The target is a small DUF7273 domain-containing protein from Caudoviricetes, the tailed phages. The site is built mostly from helices, and mixes charged and polar side chains with a few hydrophobic ones.

Target sequence: MYSHHLIADQSDHDLRDDMARELMTVNELLKDEGRTMSALQARQAAQAVITGEISLDRGNEILCALENRLGG

The binder was a nanobody, which started as: EVQLLESGGGEVQPGGSLRLSCAASGFTISKNAMSWYRQAPGKQREWVSTILRSGRTLYAESVKGRFTISRDNAKNTLYLQMSSLRAEDTAVYYCATAKDNWDDDGSPPKDYWGQGTLVTVKP

This is the structural model for those sequences.
Amino acid sequence: MYSHHLIADQSDHDLRDDMARELMTVNELLKDEGRTMSALQARQAAQAVITGEISLDRGNEILCALENRLGG
Amino acid sequence: EVQLLESGGGEVQPGGSLRLSCAASGFTISKNAMSWYRQAPGKQREWVSTILRSGRTLYAESVKGRFTISRDNAKNTLYLQMSSLRAEDTAVYYCATAKDNWDDDGSPPKDYWGQGTLVTVKP
């Protein structure tokens, strides 16, 4: 049971965590493709999303753009 | 050449359900992150949901638990299943994908948006 940190009680925080986690997944994939600068952008965006420095709308735009850069 | 065509909007009672469709042509939806956005009259555009190339999904807090994004890769079509609809869900809904050189002004890429489909939830 996960009683101390219920996701429903921290829904905005949980969404920011989820988005940051996806950005870090994209960071790792970009690094695997040798795209070091795009990978840095993903990591910086993940930090900005978690801290609230950027909005969720902006975080989503960055996530989609960087994921679309991944090779096919 | 890229075209996105939304459909499935209409009028619905509070608590009702609708499924929106977005038919894509000129690109493969499974190879692109796809999003739904909405814009109510007099308000700024609002991100609603995203399905990533991986198939992972994200939802804005205001729709989480009520809306489900999905895709049918064989039909090259994106969906948004909406349930428990409320008056504040009234908006024009757009599907979109991002291009590689996204501008930093927050505007979506012009070539990657549909024309929208109107959802009206009656008071």
């Amino acid at each position: 049971m996960y009683s101390h940190h219920l996701i429903a009680d921290q829904s905005d925080h949980d969404l920011r965590d989820d988005m940051a986690r996806e950005l870090m997944t994209v960071n790792e994939l970009l690094k695997d493709e040798g795209r070091t600068m795009s990978a840095l952008q993903a990591r910086q965006a993940a930090q900005a999303v978690i801290t609230g420095e950027i909005s969720l709308d902006r975080g989503n735009e960055i996530l989609c753009a960087l994921e679309n850069r991944l090779g096919g | 050449e890229v075209q996105l065509l939304e459909s499935g909007g209409g009028e619905v009672q509070p608590g009702g359900s609708l499924r929106l469709s977005c038919a894509a042509s000129g690109f493969t939806i499974s190879k692109n992150a796809m999003s739904w956005y909405r814009q109510a009259p007099g308000k700024q555009r609002e991100w609603v949901s995203t399905i990533l190339r991986s198939g992972r999904t994200l939802y804005a807090e205001s729709v989480k638990g009520r809306f489900t994004i999905s895709r049918d890769n064989a039909k090259n079509t994106l969906y948004l299943q909406m349930s428990s609809l409320r008056a504040e869900d009234t908006a024009v809904y757009y599907c979109a994908t991002a291009k590689d050189n996204w501008d930093d002004d927050g505007s979506p890429p012009k070539d990657y948006w549909g024309q929208g489909t109107l959802v009206t939830v009656k008071p």

Residues are numbered sequentially along each chain, not by an antibody scheme. Every structure and every effect on binding described here came from computation rather than experiment. Each round edited the parent sequence, meaning the best design up to that point, and was ranked against it.

## Round 1: K99A

K99A, in the binder's CDR3 loop, left the ranking about where it was. Neither lysine nor alanine kept a steady contact with the target, so the long, positive side chain appeared dispensable. A hydrogen bond from binder R53 to the backbone of target G71 also disappeared, at no evident cost. The edit was not kept.

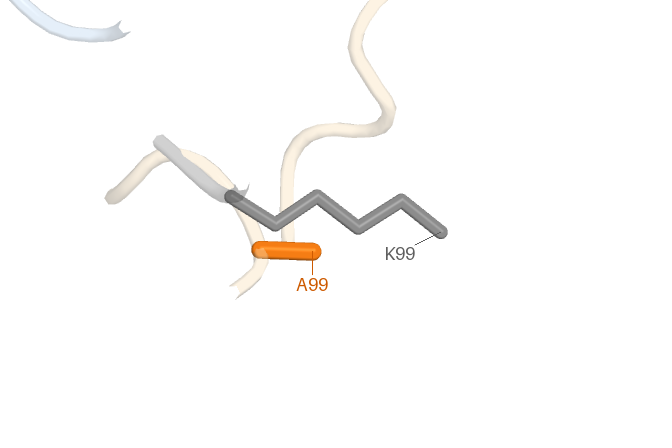
K99A, with the old side chain in gray and the new one in orange; target residues are blue in close-ups, but none is near enough to appear here. In every panel, a dashed line is a polar contact in that particular model; a bond that most other predictions lack is treated as absent in the text.

## Round 2: W102D

W102D, also in CDR3, ranked about level with the parent sequence and was set aside. The tryptophan had rested against target R58, whereas the aspartate only grazed target R35 and R69. An acid is a natural partner for arginines, but exchanging the ring's contact for these faint ones brought no net gain.

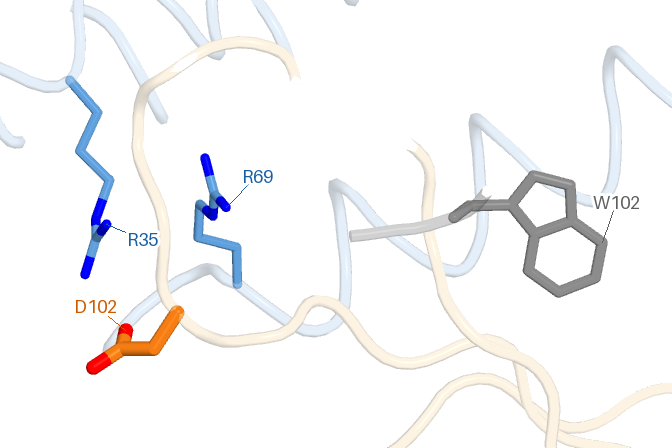
W102D near target R35 and R69, with the old binder laid onto the new pose.

## Round 3: S35R/T50D

S35R/T50D ranked far lower. Binder S35 in CDR1 and T50 in CDR2 had both hydrogen-bonded to target N60, as had framework residues Y37 and W47. The variant could not be placed on the target with confidence. A bulky arginine and a charged aspartate may have disrupted this close polar network, though their effects could not be separated.

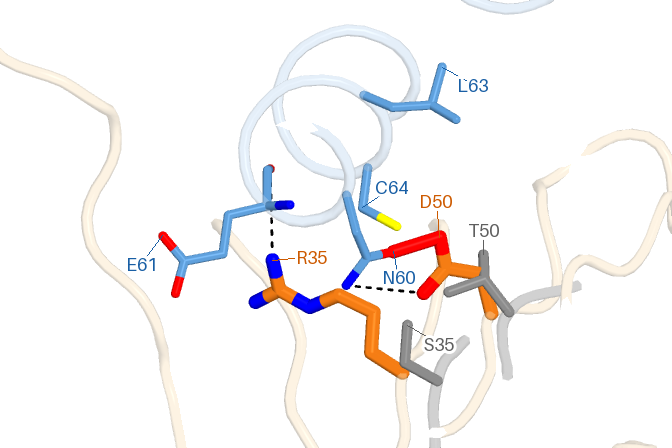
S35R/T50D with target N60, E61, L63 and C64.

## Round 4: A33G

With A33G in CDR1, the design ranked lower. Alanine had packed against target C64 while its backbone hydrogen-bonded to target N68. Glycine kept the bond but lost the packing, and a new contact between binder W102 and target Q41 did not compensate. That single methyl group probably filled useful space, and may also have steadied the backbone.

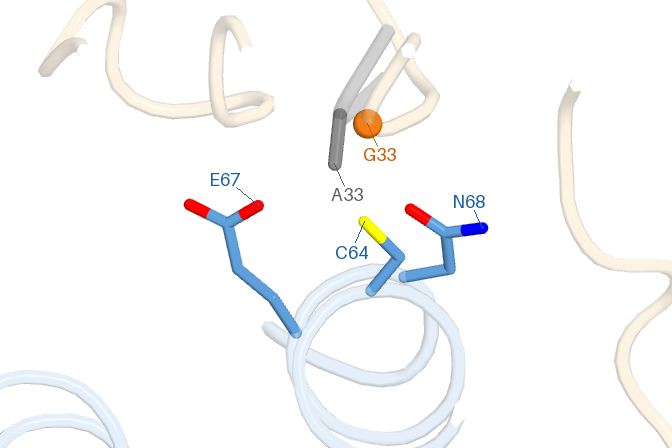
A33G beside target C64, E67 and N68.

## Round 5: A33L

A33L ranked far below the parent sequence. Where alanine had met target C64 and N68, leucine gave no reliable model of the complex. Taken with the glycine result, this suggested a space that accommodated a methyl group but not a larger, branched side chain, even a hydrophobic one.

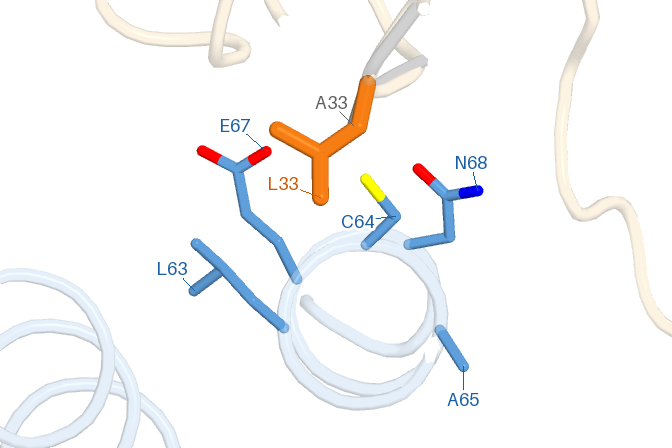
A33L laid onto the earlier design's pose, with target L63, C64, A65, E67 and N68.

## Round 6: R53S

The CDR2 edit R53S made little difference to the ranking and was not carried forward. Arginine had lain against target E67 and L70 and hydrogen-bonded to the target backbone at E67, L70 and G71. Serine retained the bond from its own backbone to E67 and made another with its hydroxyl. Holding E67 may have been enough, with the arginine's longer reach adding little.

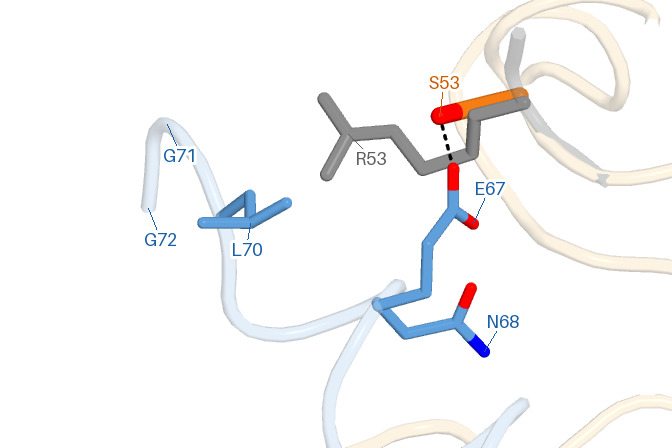
R53S with target E67, N68, L70, G71 and G72.

## Round 7: L58V/D100K

L58V/D100K sent the design far lower in the ranking. Binder L58 in CDR2 had packed against target D18 and E22, while D100 in CDR3 only brushed target A65. The variant's placement was too uncertain to read contacts from. Valine may have been too short to reach the target helix, or the charge reversal may have disturbed CDR3; neither edit was tried alone.

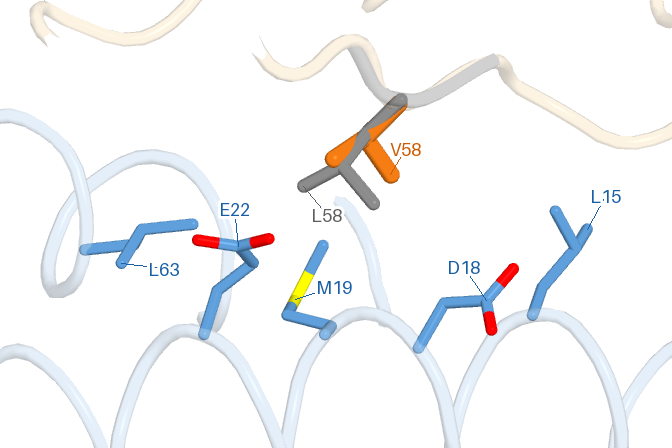
L58V with target L15, D18, M19, E22 and L63.

## Round 8: A98L

A98L, in CDR3, ranked about the same, so the parent sequence stayed. Alanine had touched target C64 and A65. Leucine leaned on target E61 instead and kept the backbone hydrogen bond to target N68, while binder D100 settled against A65. There was evidently room for a larger residue here, although this one mostly traded one contact for another.

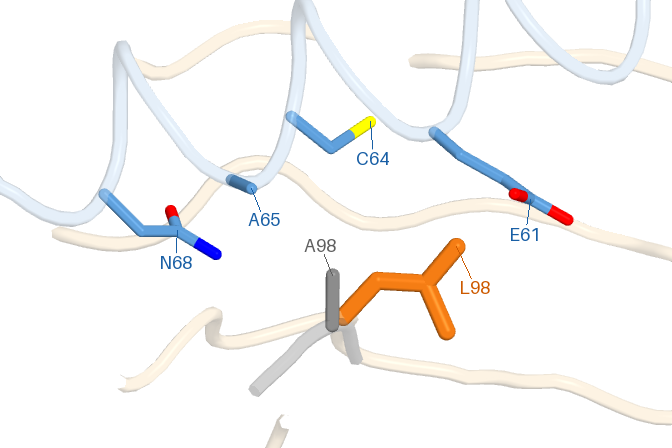
A98L among target E61, C64, A65 and N68.

## Round 9: L52R

The L52R variant ranked far lower. This CDR2 leucine had nestled against target L63, E22 and E67, and with arginine no dependable binding arrangement emerged. Two nearby glutamates might seem to invite a positive charge. The likelier need was for a compact nonpolar group against L63 and the carbon stems of those glutamates.

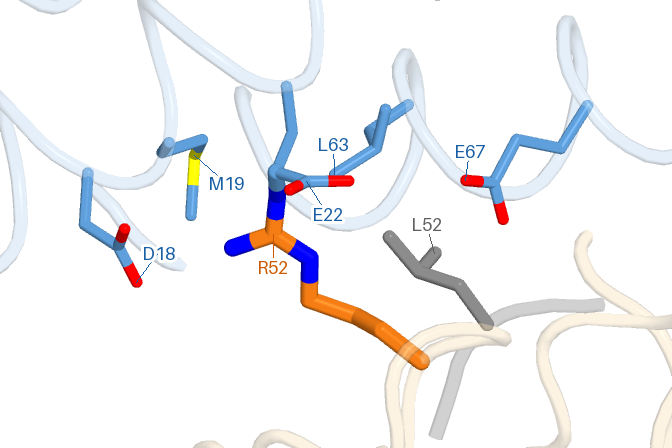
L52R with target D18, M19, E22, L63 and E67.

## Round 10: A33N

A33N also ranked far lower. Alanine's fit against target C64 and N68 gave way to a complex that could not be modelled confidently. Asparagine is polar and leucine is not, yet both fared badly here, which pointed to size as the shared problem.

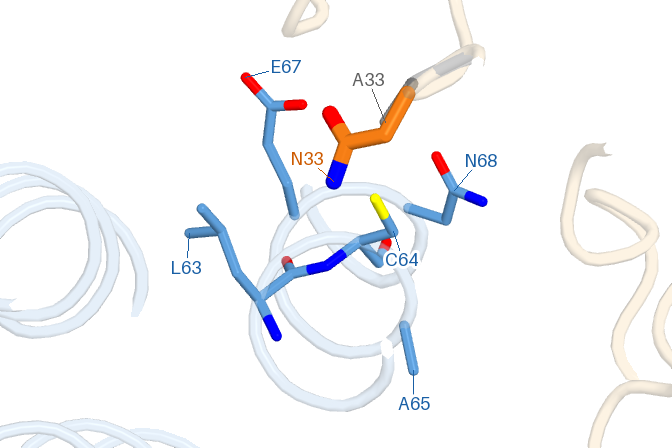
A33N laid onto the earlier design's pose, with target L63, C64, A65, E67 and N68.

## Round 11: G106E

G106E, in CDR3, ranked higher and became the parent sequence. Neither glycine nor glutamate held a steady target contact, and binder R53 lost its hydrogen bond to the backbone of target G71, so the contacts did not explain the gain. Replacing a flexible glycine may have changed the shapes the loop preferred.

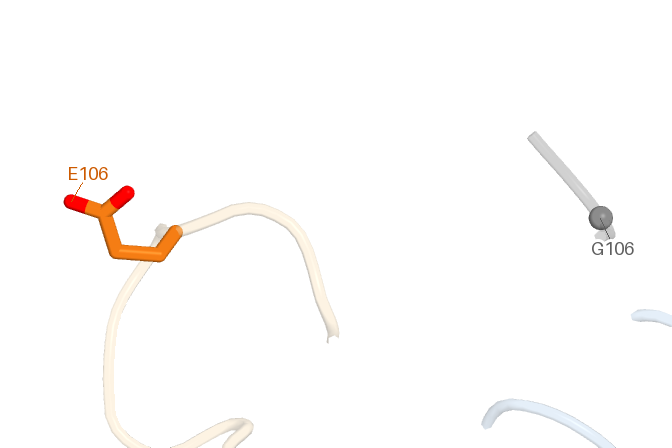
G106E, with the old binder laid onto the new pose and no target residue close enough to draw.

## Round 12: S35T/L52T

S35T/L52T ranked far below the new parent sequence. Binder S35 had hydrogen-bonded to target N60, and L52 had packed against target E22, L63 and E67; the variant had no trustworthy placement. Threonine could have crowded the N60 network at position 35, or supplied too little nonpolar surface at 52. Either or both might have been responsible.

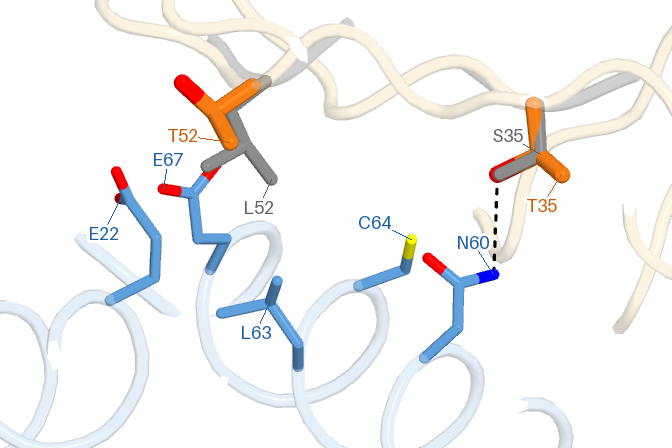
S35T/L52T with target E22, N60, L63, C64 and E67.

## Round 13: S107D

S107D ranked higher and was carried forward alongside G106E. This CDR3 serine had no lasting target contact, and the aspartate only skimmed target Q41 and R58. More changed around it: binder P108 now packed against Q41 and bonded through its backbone to R58. Binder N32 gained a hydrogen bond to target N68 as A98 lost its own. Attraction between the new acid and R58 may have drawn the loop toward the target.

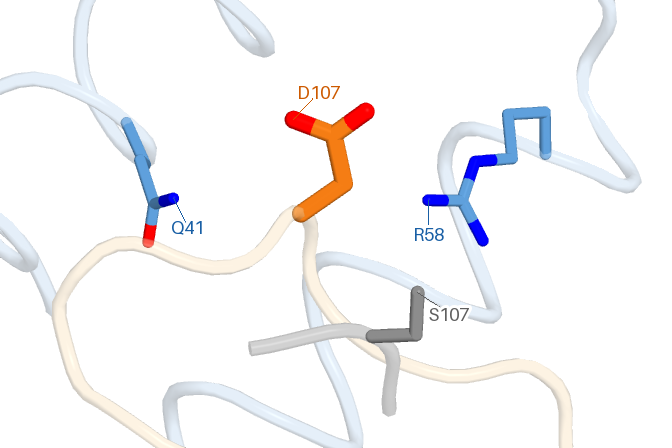
S107D near target Q41 and R58, with the old binder laid onto the new pose.

## Round 14: D104R

Reversing a CDR3 charge with D104R lowered the ranking. In the parent sequence, D104 formed salt bridges with target R35 and R69, whereas arginine found no steady partner. The contacts just gained by binder N32 and P108 vanished too. Repulsion from the two target arginines plausibly shifted the loop.

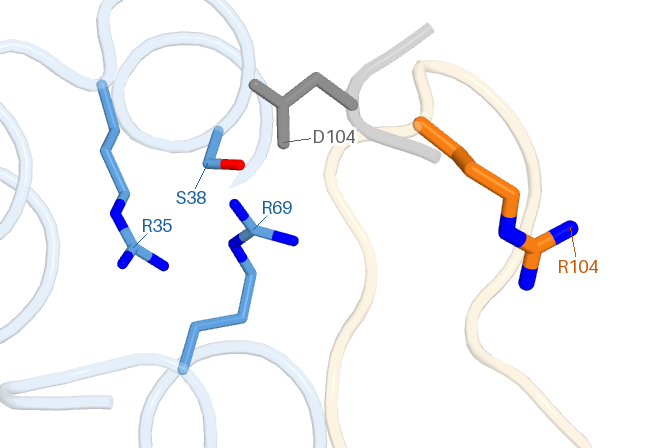
D104R with target R35, S38 and R69.

## Round 15: N32Y

N32Y, in CDR1, ranked far lower. Tyrosine pressed against target N68 where asparagine had hydrogen-bonded to it. Binder A98 regained its backbone bond to N68, but D104 lost its salt bridge to target R69, and E106 and P108 lost contacts with target Q41. The large ring seemed to unsettle the interface well beyond its own position.

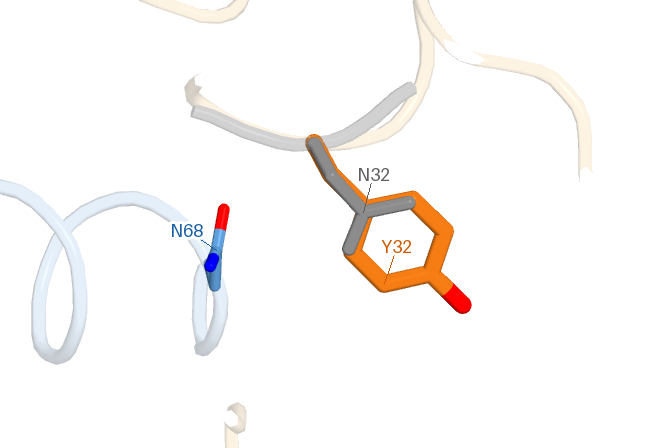
N32Y beside target N68.

## Round 16: L58F/A98F

L58F/A98F ranked higher, and both edits were kept. Binder F58 preserved leucine's contacts with target D18 and E22 and also reached the hydrophobic M19 and L63. Binder F98 covered target E61 as well as C64 and A65, and restored the backbone bond to target N68.

Elsewhere, binder T97 replaced N32 as a hydrogen-bond partner of N68, and D103 bonded to target S38. Binder R56 stopped packing against target E22, and W102 lost a backbone bond to target R69. The rings probably filled the interface more completely, but neither could be credited alone.

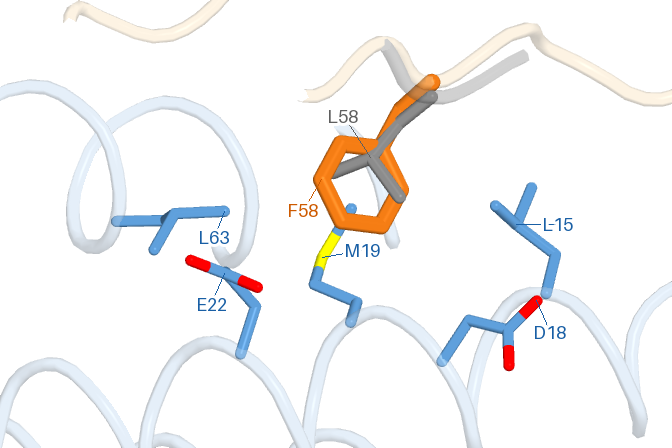
L58F with target L15, D18, M19, E22 and L63.

## The resulting design

The best design overall carried L58F/A98F/G106E/S107D. It ranked far higher than the start, and its interface was predicted with confidence.

Final sequence: EVQLLESGGGEVQPGGSLRLSCAASGFTISKNAMSWYRQAPGKQREWVSTILRSGRTFYAESVKGRFTISRDNAKNTLYLQMSSLRAEDTAVYYCATFKDNWDDDEDPPKDYWGQGTLVTVKP

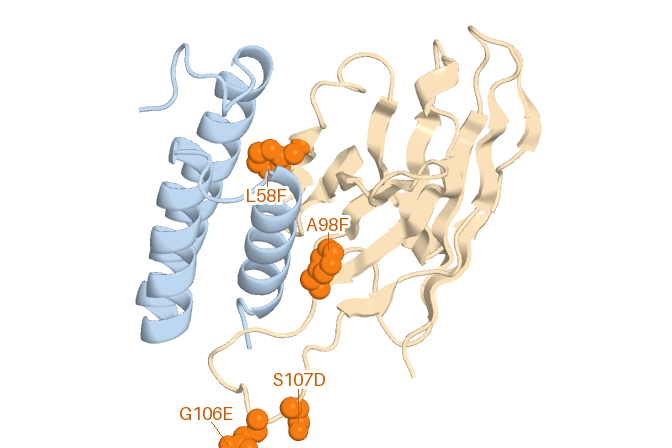
The whole final complex, with the target in pale blue, the binder in pale orange and the side chains that differ from the start as orange spheres.

## What this target wants

The predictions favored a close fit around target N60, L63 and C64. Binder S35, Y37, W47 and T50 supplied hydrogen bonds to N60, leucine at 52 packed against L63, and alanine was the best size tried at 33. On either side, phenylalanines at binder 58 and 98 were favored as a pair.

In CDR3, the predictions preferred acids at 104, 106 and 107, on a loop near target R35, R58 and R69. Some of that benefit was probably indirect, and in the final model it was binder D103 that formed the salt bridge to R69. Binder positions 53, 99 and 102 tolerated the replacements tried.

For predicted binding, the things to avoid were glycine or larger residues at binder 33, arginine at 52 or 104, tyrosine at 32, and the pairs S35R/T50D, S35T/L52T and L58V/D100K.